User: What are the sequences?

Reply: The target is a polymerase beta nucleotidyltransferase domain-containing protein from Syntrophobacteraceae, possibly just one domain: MDIDVIRDICDTLKPLVERTSHVIAVYVFGSTATGRATAKSDVDLAVLLHPDPGPDFDLLGFMVEAEKLLGKAVDVVVLNRAGEHLKYLVRRDGILIYDRDPTVRTRFDMRSRKDYQDFLYYHRRYVKKMQEQLSHGR

The starting binder is an antibody Fv, numbered sequentially along each chain: VH: EVQLAESGGGLVQPGGSLRLSCAASGFDLSDHSMHWVRQVTGNGLEWVSTIRIKGQTYYSDSVKGRFTVSRENAKNALFLQINGLRAGDTAVYYCARTDSKSGGGFDLWGRGTLVTVSS VL: DIQMTQSPSSLSASLGDRVTITCRASQTVVQFLNWYQQKPGKAPKLLIYGASKLQIGVPSRFSGSGSGTDFTLTISSLQPEDFATYYCQQSYSRTGYTFGQGTRLEIK

This is the structural model for those sequences.
């Protein structure tokens, strides 16, 4: 992984993230975080917003400004609304580049880990049940 | 086996020059950011210089203008040209690599080469 | 440059003790903070990267924590091979890396 690319992204986005007050944390993930990025690759960002319902987050405005600053295409996902598998991928491969509130971030991470284990438990049971039905005509 | 080996240290008079070498084996040096770190005997570690994967070079303020880091991919080797040497440059010089998996940690170090600037 | 300040500069401890070493950055380094162990006559060895991630081959009694400017290395139960000097290092700056001044851990 090229840490220098991640640090360049971190420094470049700092003014935007600092002025976006309801953003708690930002991660770089996807091919940039895993070192598979090319010159054509999008930069994938995951943002964690304050957990309380607040003013609407201007996702499009944030993406447009991030693209201007980086000179590259940027995709942004909101972790608060993401599916369990995407949150897992960000935990596994994502690199934290901004952290306004470590307590809120850590609490979200702990809940996300628990929710993913619950997801795997029910998924495993569902697959087993479907296999039994196909095998026995049930 | 993955290794780094420094050479080229020695005794030099103030104002003199040396060229330090660092040979990499077991991996391709061009796939990593590479670093020089020095240590005065009994003292702490001091970052000296970095060359990034794409060839950008950076120097600590204490050596800027006097030291030059370079890389020769054909030799799989890192170099540090050290000029205008002063008593304060007396140290063990290590080369190190950034771990591709660790977010900036130096996971591989050489054993170091001693540079002594006589008084 | 980002200055890294370790505390304490040295300490004495007994086998089995819990040891805590702190590192403070002069400005935020987020989680781009590494810890190294160095024994006399040897090169430094990476212990912790990314503030809290354990390097492969490092015993689980070592742990790191922190984000922003304040970081901690903890040894939960001191072993004979842990008597060494410990350094923190920021890897956040695009133009350089800075080490703390070191913490020497000695047998009591």
């Amino acid at each position: 992984m090229d840490i220098d690319v991640i640090r360049d992204i971190c420094d470049t986005l700092k003014p935007l993230v600092e002025r976006t007050s309801h953003v708690i944390a930002v991660y770089v993930f996807g091919s940039t975080a895993t070192g598979r990025a090319t010159a054509k690759s999008d930069v994938d960002l995951a943002v964690l917003l304050h957990p309380d319902p607040g003013p609407d987050f201007d996702l499009l405005g944030f993406m447009v400004e991030a693209e201007k600053l980086l000179g590259k295409a940027v995709d942004v996902v909101v972790l608060n609304r993401a599916g369990e598998h995407l949150k897992y991928l960000v935990r596994r491969d994502g690199i934290l580049i901004y952290d306004r509130d470590p307590t809120v971030r850590t609490r979200f991470d702990m809940r996300s880990r628990k929710d993913y284990q619950d997801f795997l438990y029910y998924h495993r049971r569902y697959v087993k049940k479907m296999q039994e039905q196909l095998s026995h005509g049930r | 086996e993955v290794q780094l080996a420094e050479s080229g240290g020695g005794l030099v008079q103030p104002g003199g020059s040396l060229r330090l070498s660092c040979a990499a084996s077991g991996f391709d040096l061009s796939d990593h950011s590479m670093h020089w770190v020095r240590q005065v005997t009994g003292n702490g570690l001091e970052w000296v210089s970095t060359i990034r994967i794409k060839g950008q070079t950076y120097y600590s303020d204490s050596v800027k203008g006097r030291f030059t880091v370079s890389r020769e991919n054909a030799k799989n080797a890192l170099f540090l040209q050290i000029n205008g040497l002063r008593a304060g440059d007396t140290a063990v010089y290590y080369c190190a690599r950034t771990d591709s998996k660790s977010g900036g940690g130096f996971d591989l170090w050489g054993r170091g080469t001693l540079v002594t600037v006589s008084s | 440059d980002i200055q890294m300040t370790q505390s304490p500069s040295s300490l004495s401890a007994s086998l089995g003790d819990r040891v805590t070493i702190t590192c403070r950055a002069s400005q935020t380094v987020v989680q781009f903070l590494n810890w190294y162990q160095q024994k006399p006559g040897k090169a430094p060895k990476l212990l912790i990267y990314g503030a809290s991630k354990l390097q492969i081959g490092v015993p689980s009694r070592f742990s790191g924590s922190g984000s922003g400017t304040d970081f901690t290395l903890t040894i939960s139960s001191l072993q004979p091979e842990d008597f060494a000097t410990y350094y923190c290092q920021q890897s956040y700056s695009r133009t350089g890396y800075t080490f703390g001044q070191g913490t020497r851990l000695e047998i009591k």

User: Where does it sit?

Reply: On the target's N-terminus, its first helix and a nearby strand. The heavy chain meets target Met1, Asp2, Asp4 and Asp8. The light chain covers Ile3, Arg7, Cys10 and Asp11, plus the hydrophobic strand residues Ile95, Leu96 and Ile97. All structures and outcomes here are computed, with no experiment behind them. Each mutant is compared with the template, meaning the best design so far.

User: What does light-chain Ser91Asn do?

Reply: It gives a far better predicted binder and becomes the template. This CDR-L3 residue hydrogen-bonds through its backbone to target Arg7 both before and after, so the contacts don't explain the gain.

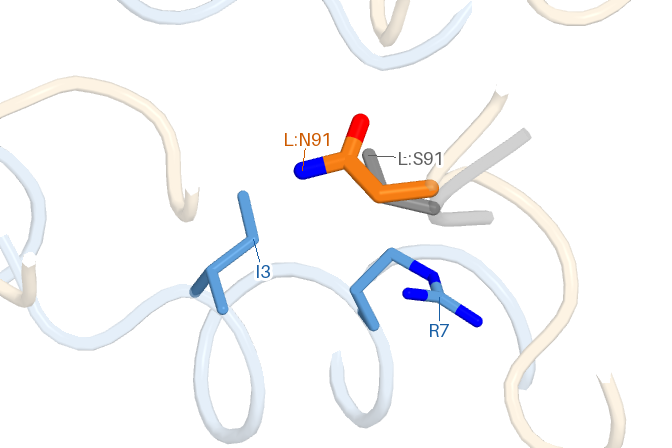
Light-chain Ser91Asn near target Ile3 and Arg7, with the old side chain gray, the new one orange and target residues blue. Only one of the repeated predictions is pictured each time, with dashes for its possible hydrogen bonds; the text goes by what most predictions agree on, which may be fewer bonds.

User: And heavy-chain Thr98Glu?

Reply: That ranks lower. The CDR-H3 threonine only grazes target Ile3, whereas glutamate brings a negative charge close to target Asp4, where repulsion is a plausible cost. Heavy-chain Ser100 also trades its backbone-to-backbone hydrogen bond with target Met1 for another bond to that backbone.

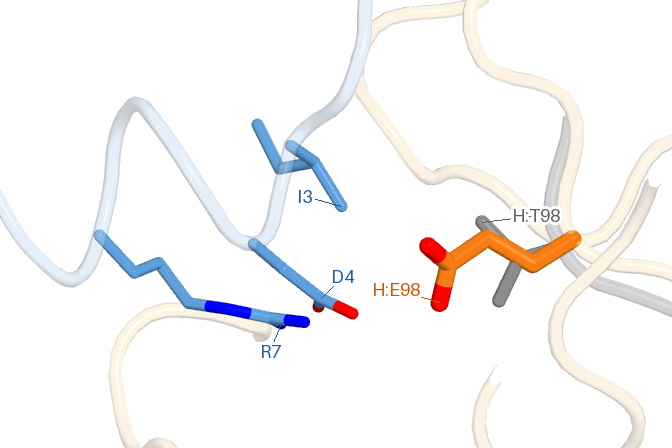
Heavy-chain Thr98Glu with target Ile3, Asp4 and Arg7.

User: What about heavy-chain Arg52Gly with light-chain Phe32Tyr?

Reply: The pair is predicted to be strongly deleterious, with no reliable placement on the target. In the template, Arg52 in CDR-H2 forms salt bridges with target Asp4 and Asp8, while Phe32 in CDR-L1 lies against Ile3, Ile6, Arg7 and Ile95. Glycine removes a side chain and tyrosine adds a hydroxyl in largely nonpolar surroundings; either could matter.

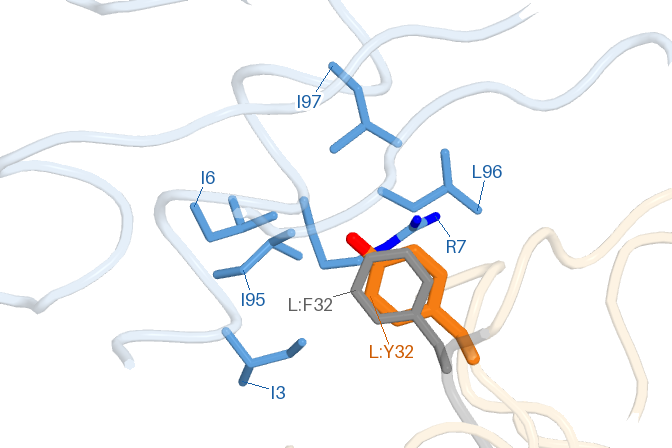
Light-chain Phe32Tyr among target Ile3, Ile6, Arg7, Ile95, Leu96 and Ile97.

User: How does heavy-chain Ser100Tyr fare with light-chain Gln31Asn and Phe32Asp?

Reply: It ranks far lower, and its position is uncertain. Ser100 in the template bonds to the backbone of target Met1, and Gln31 rests on Leu96. Putting a charged aspartate among the target isoleucines around Phe32 looks costly, but its effect can't be separated from the others.

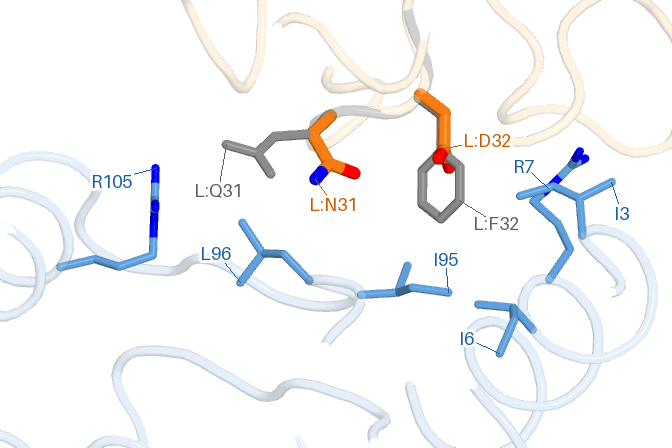
Light-chain Phe32Asp and Gln31Asn, laid onto the earlier design's pose, with target Ile3, Ile6, Arg7, Ile95, Leu96 and Arg105.

User: Suppose we combine heavy-chain Ile53Leu and Ser102Arg with light-chain Arg94Lys?

Reply: This is a better predicted binder, and all three replacements enter the template. Position 53 still just brushes target Asp2, and position 102 has no consistent contact either way. Lys94 keeps the salt bridge to target Asp8 but loses the arginine's bridge to Asp11 and its packing on Arg7 and Asp11. The bond from heavy-chain Ser100 to target Met1 also goes. These contacts don't account for the improvement, and no single replacement can be credited.

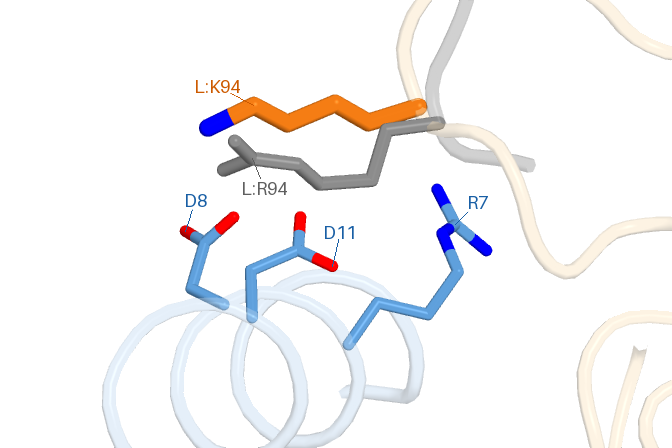
Light-chain Arg94Lys beside target Arg7, Asp8 and Asp11.

User: What happens with heavy-chain Arg52Tyr plus light-chain Phe32Leu and Tyr97Ser?

Reply: The mutant ranks far lower and has no dependable docked structure. It gives up Arg52's charge along with both aromatic rings that lie against target Arg7, including Tyr97, which also hydrogen-bonds to it. Leaving that arginine less enclosed may contribute.

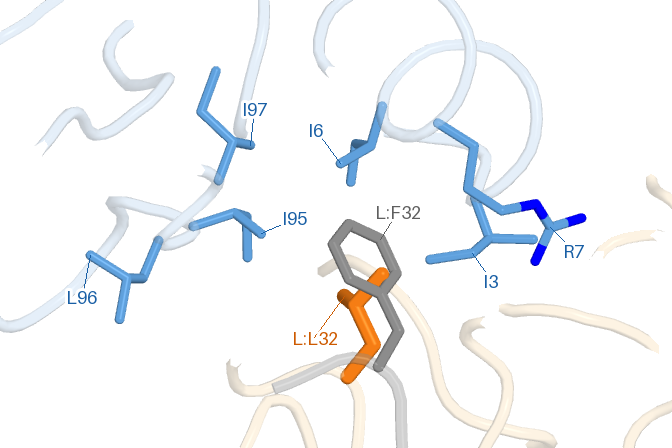
Light-chain Phe32Leu with target Ile3, Ile6, Arg7, Ile95, Leu96 and Ile97.

User: And heavy-chain Arg52Leu alone?

Reply: It is predicted to be neutral, so the template keeps arginine. Leucine loses the salt bridges to target Asp4 and Asp8 and only skims Asp4 and Arg7. Meanwhile, light-chain Lys53 gains a hydrogen bond to the backbone of target Gly94, and light-chain Tyr92 leaves Cys10. Those bridges appear dispensable, so their loss alone probably doesn't explain the earlier drops.

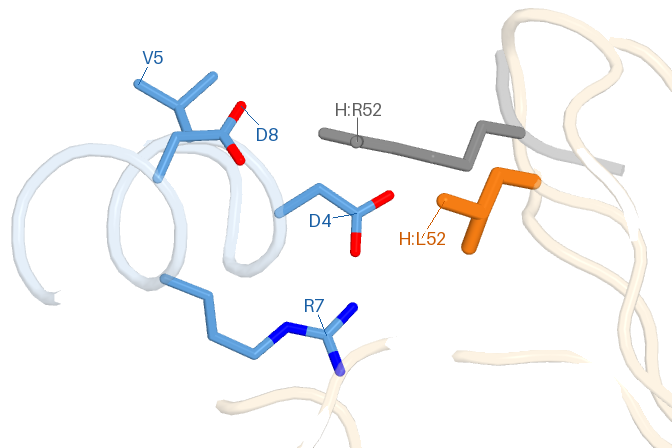
Heavy-chain Arg52Leu facing target Asp4, Val5, Arg7 and Asp8.

User: What of heavy-chain Arg52Lys and Gly103Tyr with light-chain Gln31Leu?

Reply: That is a much poorer predicted binder, with no trustworthy pose. Lysine preserves the charge near target Asp4 and Asp8, and leucine seems compatible with target Leu96. Tyrosine adds considerable bulk where Gly103 in CDR-H3 grazes target Ile3, so crowding is one unproven possibility.

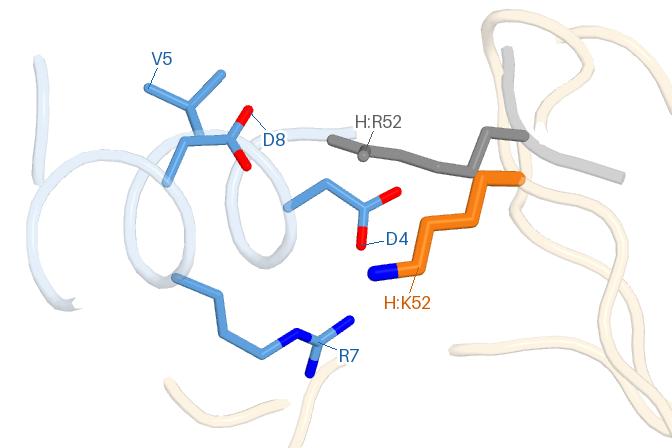
Heavy-chain Arg52Lys with target Asp4, Val5, Arg7 and Asp8.

User: How about heavy-chain Gly103Glu?

Reply: It is predicted to be strongly deleterious. The glutamate reaches target Ile95, and contacts are gained elsewhere, including a salt bridge from light-chain Lys94 to target Asp11. More contacts evidently need not help. A carboxylate against a hydrophobic residue may be costly, or the loop may need glycine's flexibility.

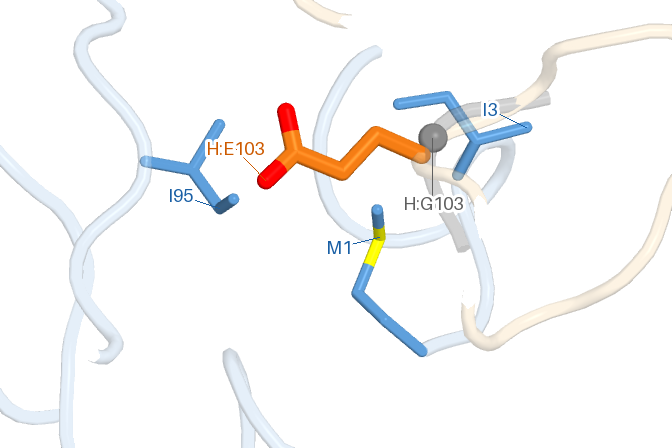
Heavy-chain Gly103Glu near target Met1, Ile3 and Ile95.

User: And light-chain Gln31Thr with Asn91Lys?

Reply: Together they rank far lower, leaving the binding mode unresolved. Threonine shortens the side chain resting on target Leu96, and lysine puts a positive charge at a position bonded to target Arg7. Repulsion is possible, though neither replacement is tried alone.

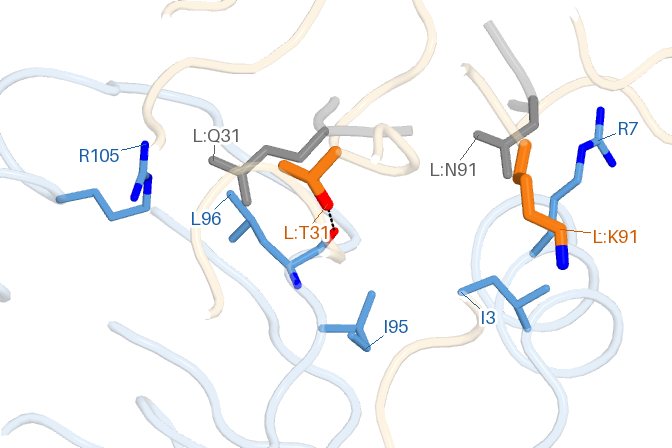
Light-chain Gln31Thr and Asn91Lys with target Ile3, Arg7, Ile95, Leu96 and Arg105.

User: What does heavy-chain Ser100Thr do?

Reply: The ranking is essentially unchanged, and serine stays. Serine lightly touches target Met1, Asp2 and Ile3, and threonine just Met1 and Asp2. Despite new light-chain contacts with target Ile6 and Gly94, the extra methyl group seems to offer little.

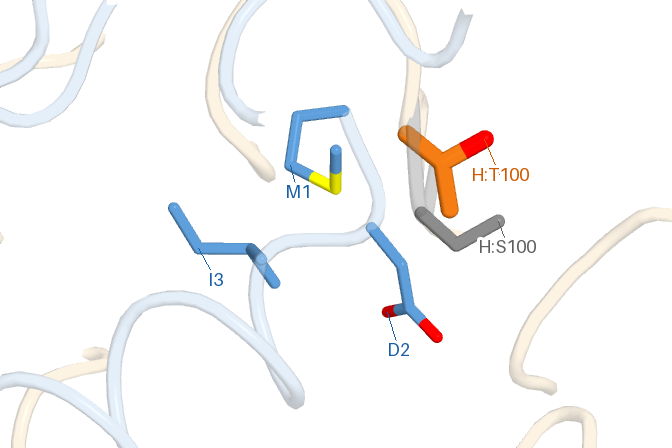
Heavy-chain Ser100Thr beside target Met1, Asp2 and Ile3.

User: And heavy-chain Ser33Arg?

Reply: It makes a far poorer predicted binder that can't be placed with confidence. The CDR-H1 serine hydrogen-bonds to target Asp4. Arginine complements that charge in principle, but is probably too long for a spot where serine already reaches.

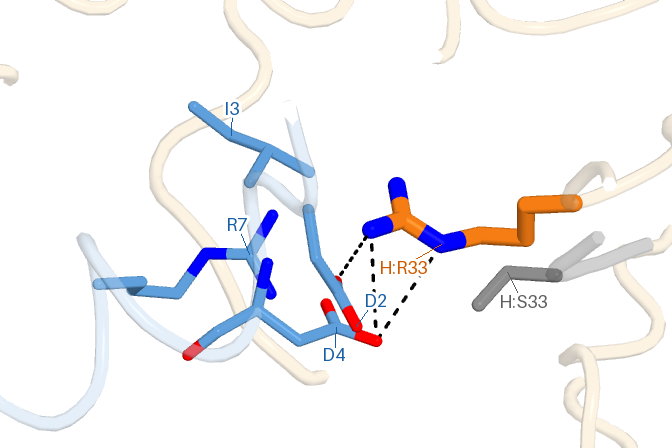
Heavy-chain Ser33Arg with target Asp2, Ile3, Asp4 and Arg7.

User: What about light-chain Val30Trp with Lys94Arg?

Reply: This ranks far lower, again without a reliable structure. Val30 sits against target Leu96 and Ile97, where tryptophan may not fit. Lys94 pairs with target Asp8, as arginine does in earlier templates, which makes tryptophan the likelier cause without isolating it.

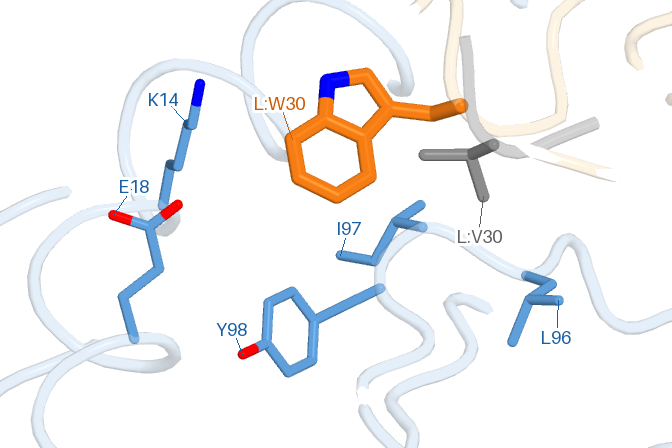
Light-chain Val30Trp near target Lys14, Glu18, Leu96, Ile97 and Tyr98.

User: How do heavy-chain Leu53Lys and Ser100Asn fare?

Reply: They are predicted to be beneficial, and both join the template. Each position previously made only glancing contact. Now Lys53 forms a salt bridge with target Asp2, while Asn100 lies against Asp2, hydrogen-bonds to Asp2 and Asp4, and pairs backbone to backbone with Ile3. A positive charge and an amide donor suit this acidic stretch, though their separate shares are unknown.

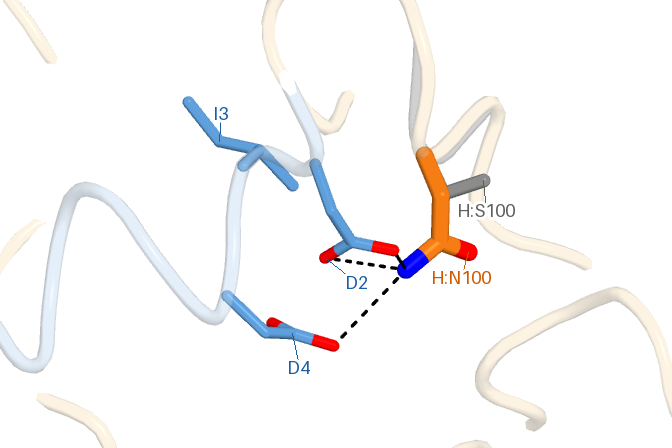
Heavy-chain Ser100Asn with target Asp2, Ile3 and Asp4.

User: And heavy-chain Asn100Ser and Gly103Glu with light-chain Val30Ile?

Reply: That mutant ranks lower and is not kept. Serine loses the asparagine's bonds to the target's N-terminus, and glutamate again lies against target Ile95. Ile30 retains valine's contacts with target Leu96 and Ile97, so the heavy-chain replacements are the likelier causes.

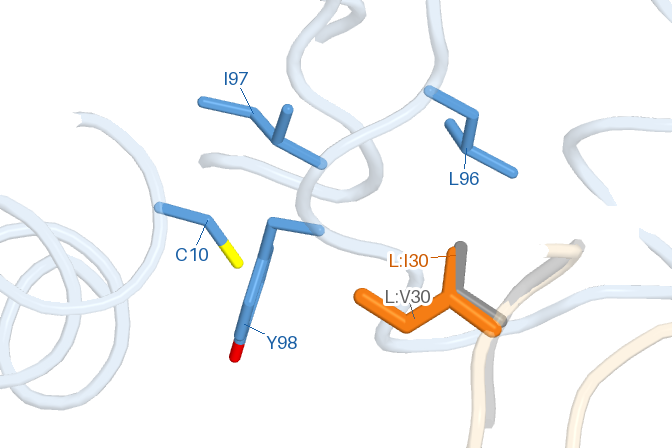
Light-chain Val30Ile with target Cys10, Leu96, Ile97 and Tyr98.

User: Which design comes out best?

Reply: The one carrying heavy-chain Ile53Lys, Ser100Asn and Ser102Arg with light-chain Ser91Asn and Arg94Lys. It ranks far higher than the start and has a confidently predicted interface: VH: EVQLAESGGGLVQPGGSLRLSCAASGFDLSDHSMHWVRQVTGNGLEWVSTIRKKGQTYYSDSVKGRFTVSRENAKNALFLQINGLRAGDTAVYYCARTDNKRGGGFDLWGRGTLVTVSS VL: DIQMTQSPSSLSASLGDRVTITCRASQTVVQFLNWYQQKPGKAPKLLIYGASKLQIGVPSRFSGSGSGTDFTLTISSLQPEDFATYYCQQNYSKTGYTFGQGTRLEIK

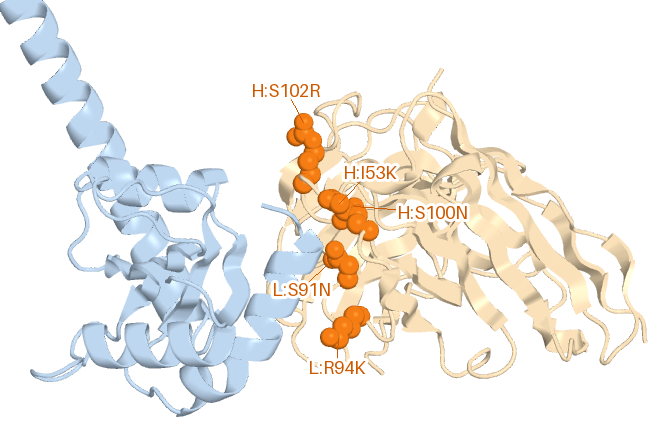
The final complex, with the target pale blue, the binder pale orange and side chains that differ from the start as orange spheres.

User: So what does this target want from a binder?

Reply: The predictions favor hydrogen-bond donors and well-placed positive charge facing target Asp2 and Asp4: a small heavy-chain Ser33, with Lys53 and Asn100. Heavy-chain Arg52 bridges target Asp4 and Asp8, although leucine does about as well.

Around target Arg7, they favor light-chain Asn91, with aromatic Phe32 and Tyr97 retained. Light-chain Lys94 reaches target Asp11 in the best design, Tyr92 covers Cys10, and Val30 and Gln31 lie on the hydrophobic strand. Support for Val30, Gln31, Phe32 and Tyr97 comes only from contacts and combined replacements.

They disfavor glutamate at heavy-chain 98, near target Asp4, or at 103, against target Ile95. Arginine at heavy-chain 33 is also best avoided, as, less certainly, is a bulky ring at light-chain 30.